Engineer: The target is a bacterial HicA family toxin from a type II toxin-antitoxin system, and the binder is a 120-residue nanobody, with each chain numbered sequentially.

Target: MGDEYLLARMMRSKAGWGQADLERLYLSFGFDKREGGKHSVYVHPADPRQLRATVARHTSLPTGYVQTAIRLIRLLKEIQSESDP

Starting nanobody: QWQLVESGGGLVQAGGSLRLSCTASGFTISNDPMGWYRQTAGNEREWVALIYVRGKTSYADSVKGRFTISRDNAKNTVYLQMNSLKPEDTAVYYCTASRRIGGYRYKVYWGQGTPVTVSS

The two are predicted to dock like this:
Amino acid sequence: MGDEYLLARMMRSKAGWGQADLERLYLSFGFDKREGGKHSVYVHPADPRQLRATVARHTSLPTGYVQTAIRLIRLLKEIQSESDP
Amino acid sequence: QWQLVESGGGLVQAGGSLRLSCTASGFTISNDPMGWYRQTAGNEREWVALIYVRGKTSYADSVKGRFTISRDNAKNTVYLQMNSLKPEDTAVYYCTASRRIGGYRYKVYWGQGTPVTVSS
């Protein structure tokens, strides 16, 4: 079960979110976390090529990180509708 | 008990070809996306290829055009045809099955791996 409430909050306002908020969102939608040096990497097993994001480890992030998360979660939903029996 | 068993690995010269096989037992793969990962010493596992239930495929950029994933649901088997092999393809190759367990979550099942060595 994805955190649709957090997603809706981020869609309403994309500013003021940090790496921990995006991690909570990604993990709730089934993404796996990988460690990187200065960044965390999130990859979804439904499509590891398209469903991946790198997030800087900061408590406040540029809004582009949130925009990417929204786009990837929408893509995940589309992929599942095409891939499942 | 659910198992994935890989075979077909070995030693091959650069430019050569290998076909890896992965057979499932204890479950039917027809309802699961199937894939291949690989791992070199000291590194994390790297995604290589994925085949969806309905046959659509996806590949890592480093292997696209050289590797082909396919499935034979009647044999409960997925294949990875590896052509134009390079020394950089040397790794242990792991078969995966991605079982949707609810919502957006998948559980990924892994085989034990089959080693591939590409000599220059």

Where is the site?

Analyst: It includes the target's H44 to R49 loop, helix residues such as F29, L76 and Q80, and the tail ending at P85. The structures are computed rather than measured, so every effect on binding is a prediction too.

Engineer: Would the S58→I candidate, changed in CDR2, bind less well than the starting design?

Analyst: No, it is predicted to bind far better. With serine, the nanobody has no reliable placement. Isoleucine rests against target D47 and R49, and its branched hydrocarbon probably suits the carbon portions of those charged residues. This candidate becomes the parent for further substitutions.

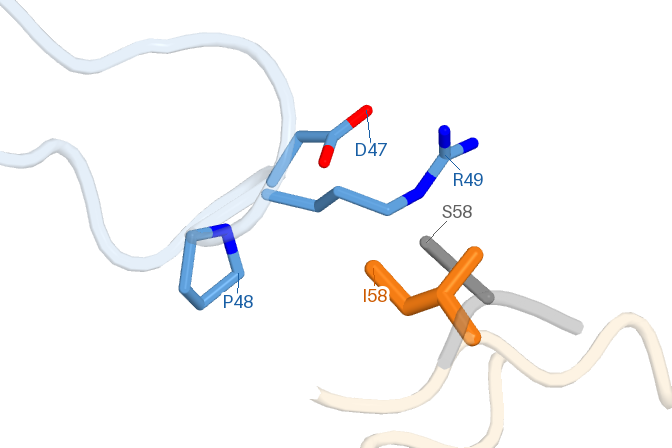
S58→I beside target D47, P48 and R49, with the old side chain gray, the new one orange and target residues blue. Each close-up shows one of several predicted models, with close polar atoms joined by dashes; the text follows the consensus of the predictions, so the two can differ.

Engineer: Would G55→I, also in CDR2, be a step backward?

Analyst: Yes, predicted binding worsens sharply. Glycine only grazes target P85, and with isoleucine the binding arrangement becomes uncertain. The loop may need glycine's flexibility or small size.

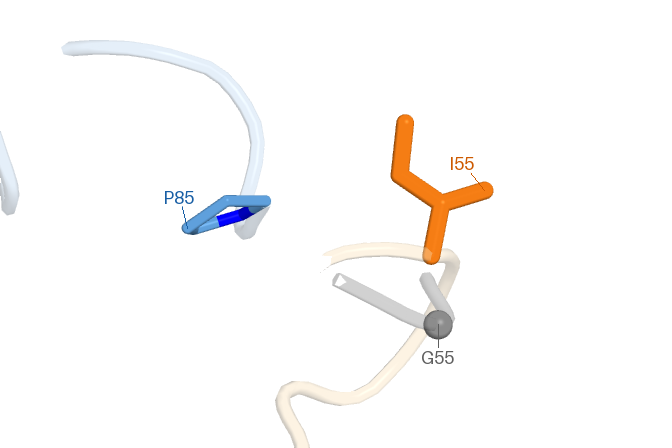
G55→I near target P85, with the candidate laid onto the parent's pose.

Engineer: Would you expect V108→L in CDR3 to help engagement?

Analyst: No, I expect it to hinder engagement. Valine sits against target P45, whereas the longer leucine only skims P45 and P48, and the nanobody shifts. Binder Y52 trades its hydrogen bond to the target's A46 backbone for one to D47. Despite some new packing, binder W47 and I58 lose contact with target P48 and D47, respectively.

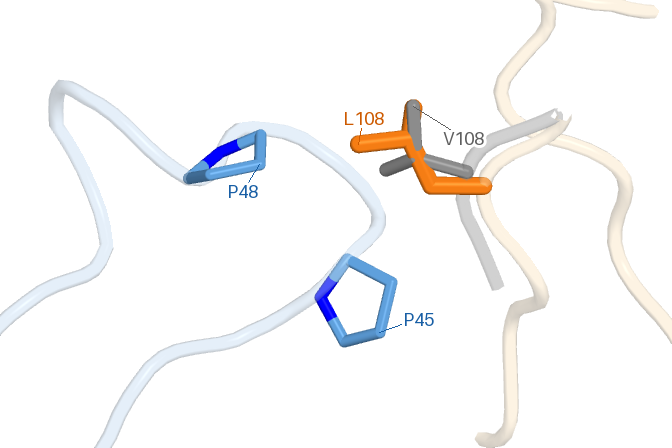
V108→L near target P45 and P48, with the parent laid onto the new pose.

Engineer: Briefly, what does I58→M do to binding?

Analyst: It greatly impairs modelled binding. Isoleucine's fit against target D47 and R49 gives way to an uncertain placement. Methionine is also hydrophobic, so its longer, flexible shape may be the problem.

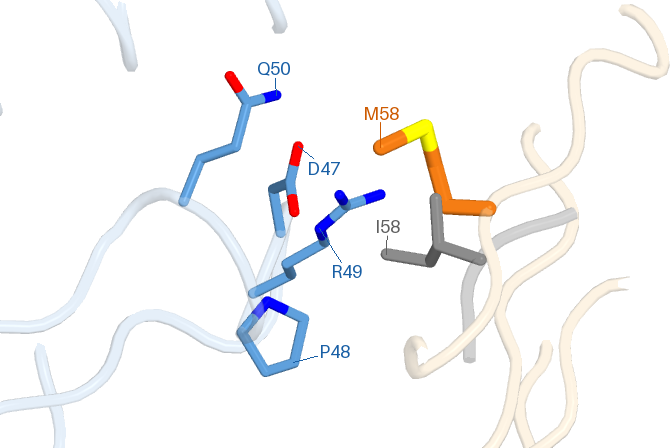
I58→M with target D47, P48, R49 and Q50.

Engineer: Your verdict on L50→I in CDR2: tighter, looser or the same?

Analyst: Much looser, by prediction. Leucine brushes target P45, A46 and P48. Isoleucine presses on P48 alone, and binder I58 loses target D47. Branching next to the backbone may disturb the fit along this loop.

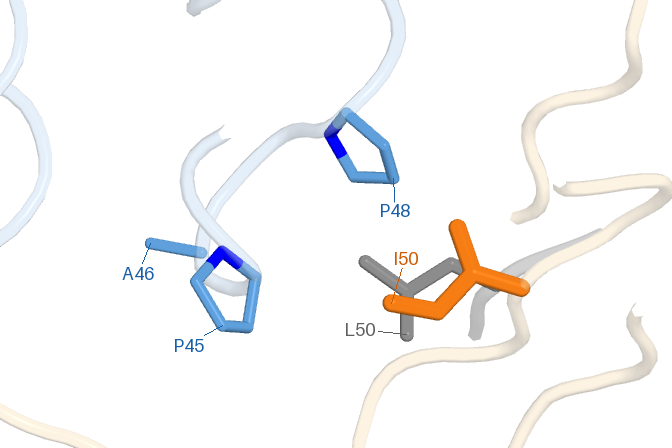
L50→I with target P45, A46 and P48.

Engineer: Tell me if Y52→L in CDR2 compromises binding.

Analyst: Yes, predicted binding is severely compromised. Tyrosine hydrogen-bonds to the backbone of target A46 and lies against P85. Leucine has neither hydroxyl nor ring, which may explain why no convincing complex emerges.

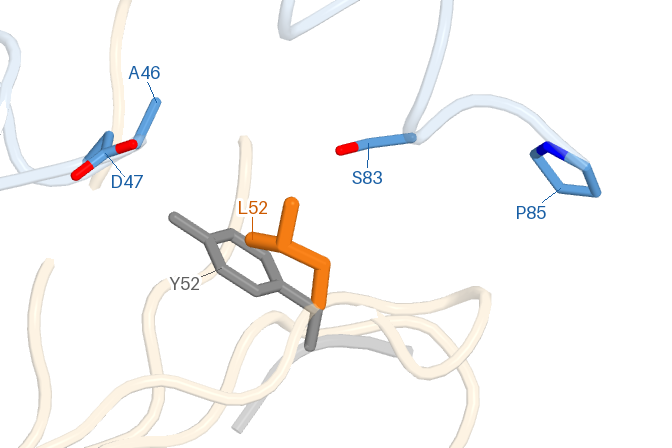
Y52→L with target A46, D47, S83 and P85.

Engineer: Would the Y104→L candidate, changed in CDR3, bind less well than the parent?

Analyst: Yes, it is expected to bind far less well. Tyrosine nestles against target F29, L76, K77 and Q80 while its backbone hydrogen-bonds to H44. Leucine leaves the placement unresolved, suggesting that this patch needs more than a hydrophobic side chain.

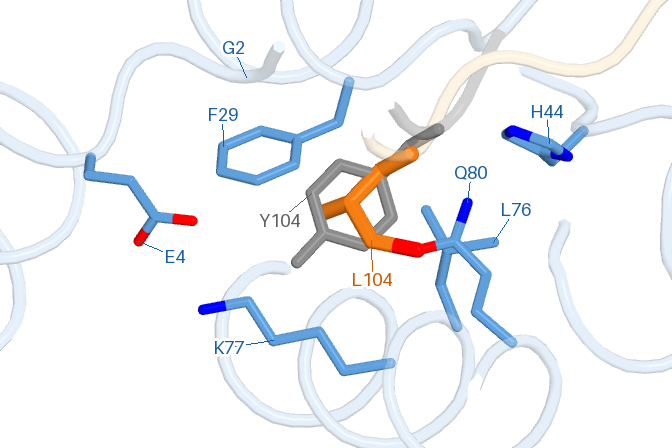
Y104→L with target F29, H44, L76, K77 and Q80.

Engineer: Would I58→V set this binder back?

Analyst: Yes, computed binding worsens. Valine keeps target R49 but loses D47, plausibly because it is one carbon smaller. Binder Y106 also loses target P45, and new hydrogen bonds from binder Y52 and Y104 apparently fail to compensate.

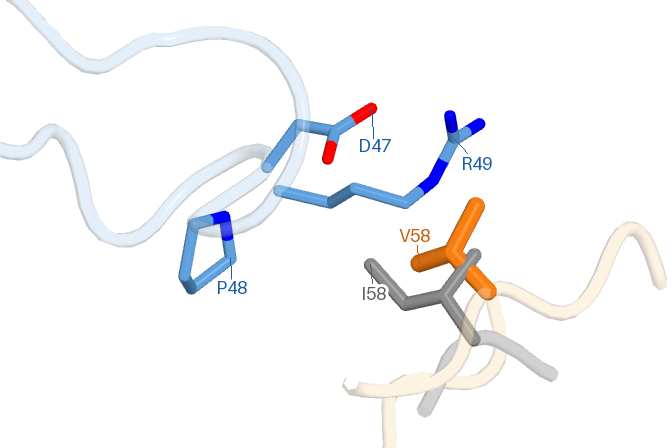
I58→V with target D47, P48 and R49.

Engineer: Should K56→R in CDR2 help the binder engage?

Analyst: No, predicted engagement is about the same. Lysine leans on target P85, while arginine just reaches D84. Both are long and positive, so they may be interchangeable here. The parent keeps lysine.

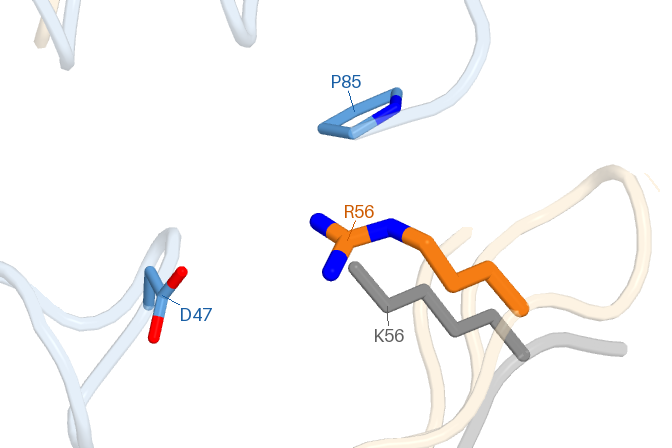
K56→R with target D47 and P85.

Engineer: In short, Y104→I and binding?

Analyst: It is predicted to impair binding badly. Tyrosine's broad contact around target F29 and L76 is replaced by no dependable arrangement. Compact isoleucine probably cannot cover the same surface.

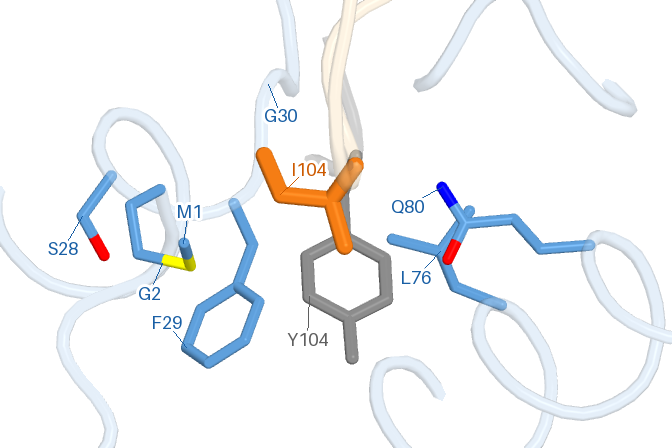
Y104→I with target S28, F29, G30, L76 and Q80.

Engineer: Tighter, looser or the same with L50→G?

Analyst: Far looser in the modelling, with no settled placement. Leucine's contacts with target P45, A46 and P48 are light, but removing the side chain may leave a gap or make CDR2 too mobile.

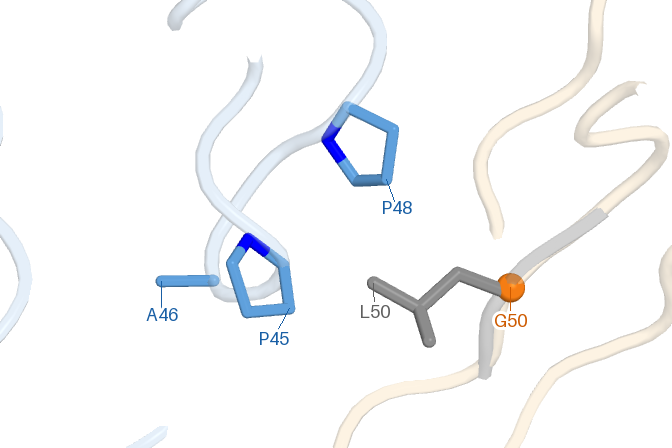
L50→G near target P45, A46 and P48, with the candidate laid onto the parent's pose.

Engineer: Does P33→I in CDR1 compromise binding?

Analyst: It doesn't; it strengthens predicted binding. Proline makes no consistent target contact, while isoleucine meets target A46, and binder L50 settles more firmly against target P48. Alanine's methyl group is a plausible partner for the added hydrocarbon. The parent now carries I33 and I58.

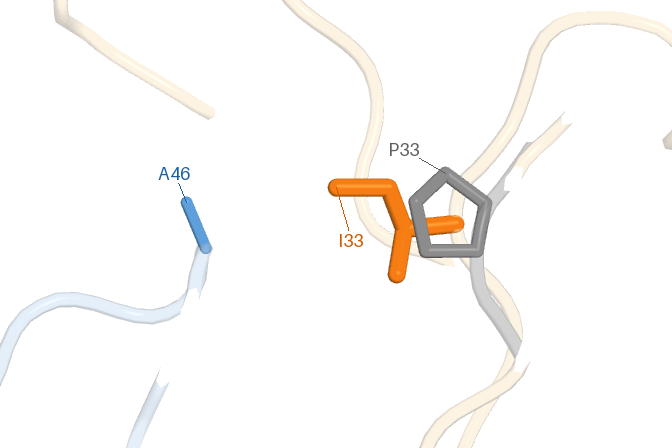
P33→I with target A46.

Engineer: Would Y104→R bind less well than this parent?

Analyst: Yes, far less well, according to the prediction. Where tyrosine covers target F29, L76, K77 and Q80, arginine yields no trustworthy placement. A flexible, charged chain seems a poor replacement for a ring on this partly hydrophobic patch.

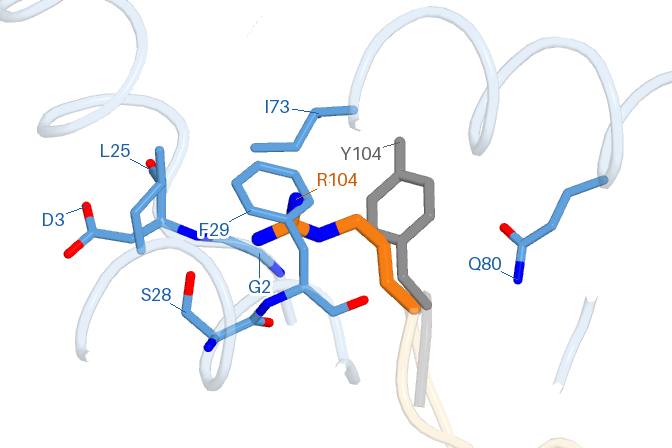
Y104→R near target L25, S28, F29, I73 and Q80, with the candidate laid onto the parent's pose.

Engineer: Would L50→Y be a step backward?

Analyst: No, the prediction is more like standing still. Tyrosine keeps leucine's contact with target P48, adds P45 and A46, and hydrogen-bonds to the P45 backbone. The contacts don't explain why this brings no gain. Leucine stays.

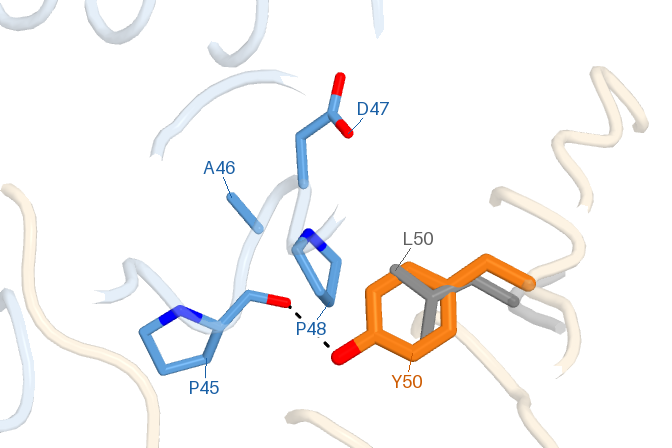
L50→Y with target P45, A46, D47 and P48.

Engineer: Would you expect V108→F to aid engagement?

Analyst: No, it is expected to hinder engagement greatly. Phenylalanine touches target P45 as valine does, but binder I33 loses target A46. Together with the leucine result, this suggests that extra bulk here disturbs neighboring contacts.

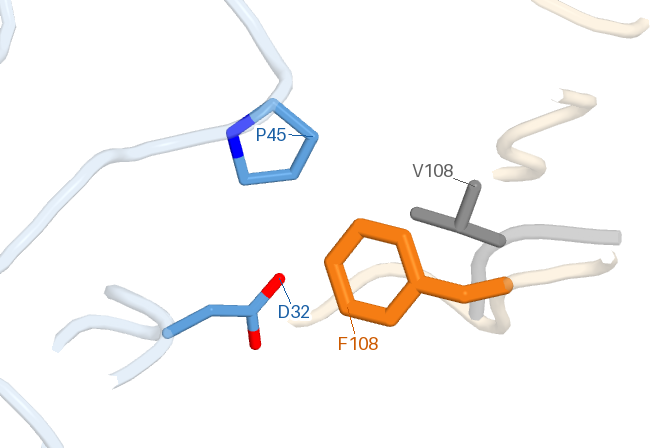
V108→F with target D32 and P45.

Engineer: Briefly, how does Y104→I affect binding in the parent carrying I33?

Analyst: It again impairs predicted binding heavily. Isoleucine keeps the backbone hydrogen bond to target H44 and contacts with F29, L76 and Q80, but loses K77. Binder I33 and I58 also lose target A46 and D47, respectively, so the ring may help seat the wider interface.

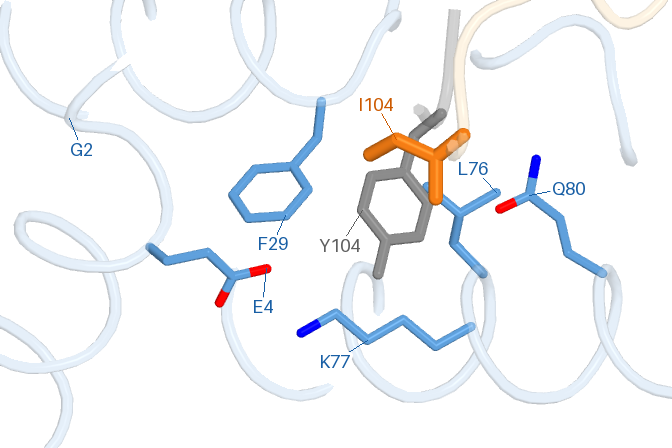
Y104→I with target F29, L76, K77 and Q80.

Engineer: Your verdict on K56→N: tighter, looser or the same?

Analyst: Tighter, as computed. In this parent lysine has no persistent contact, and asparagine only grazes target S83. The benefit may be indirect: binder Y52 now rests on S83, while binder Y106 hydrogen-bonds to target D84 and binder R100 to its backbone. A shorter, neutral side chain may let the tail settle closer. N56 joins the parent.

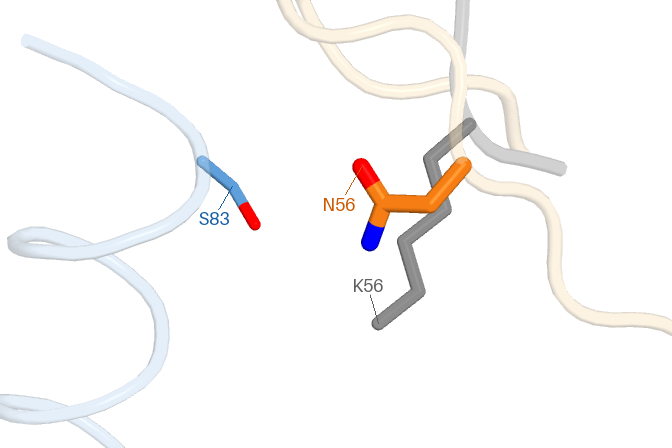
K56→N with target S83.

Engineer: Tell me whether Y106→T in CDR3 compromises binding.

Analyst: Yes, modelled binding suffers greatly. Tyrosine lies along target H44, P45 and A46 and hydrogen-bonds to Q80 and D84. Threonine retains only P45, and binder I33 and Y52 lose packing too. Despite its hydroxyl, threonine is probably too short to bridge loop and tail.

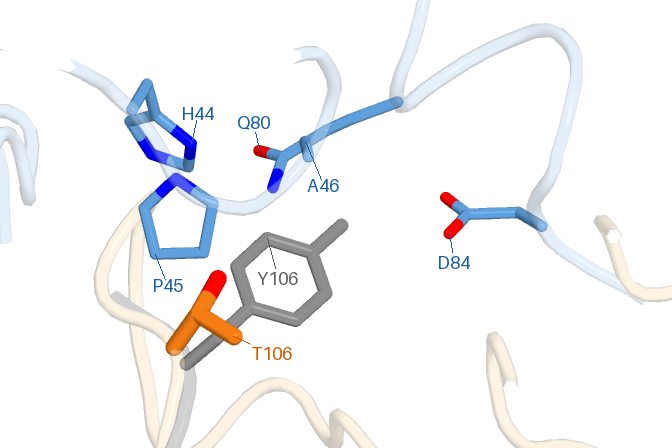
Y106→T with target H44, P45, A46, Q80 and D84.

Engineer: Which candidate is best overall?

Analyst: The one combining S58→I, P33→I and K56→N. It has a confidently modelled interface and is predicted to bind far better than the start.

Its sequence: QWQLVESGGGLVQAGGSLRLSCTASGFTISNDIMGWYRQTAGNEREWVALIYVRGNTIYADSVKGRFTISRDNAKNTVYLQMNSLKPEDTAVYYCTASRRIGGYRYKVYWGQGTPVTVSS

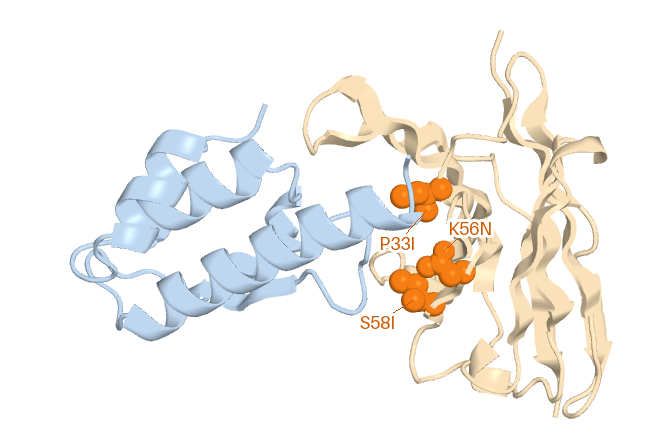
The whole final complex, with the target pale blue, the binder pale orange and the side chains that differ from the start as orange spheres.

Engineer: What does this target want from a binder?

Analyst: The predictions favor tyrosines at binder positions 104, 106 and 52. Y104 covers the patch around target F29 and L76, while Y106 and Y52 link the target's loop to its tail through packing and hydrogen bonds. Along that loop they favor closely fitted hydrophobic side chains: isoleucine at binder positions 33 and 58, valine at 108, and leucine or tyrosine at 50. Near the tail they favor glycine at 55 and a short, neutral asparagine at 56. They argue against replacing the three tyrosines, adding bulk at 55 or 108, putting glycine or isoleucine at 50, and assuming that similar hydrophobic residues are interchangeable at 58.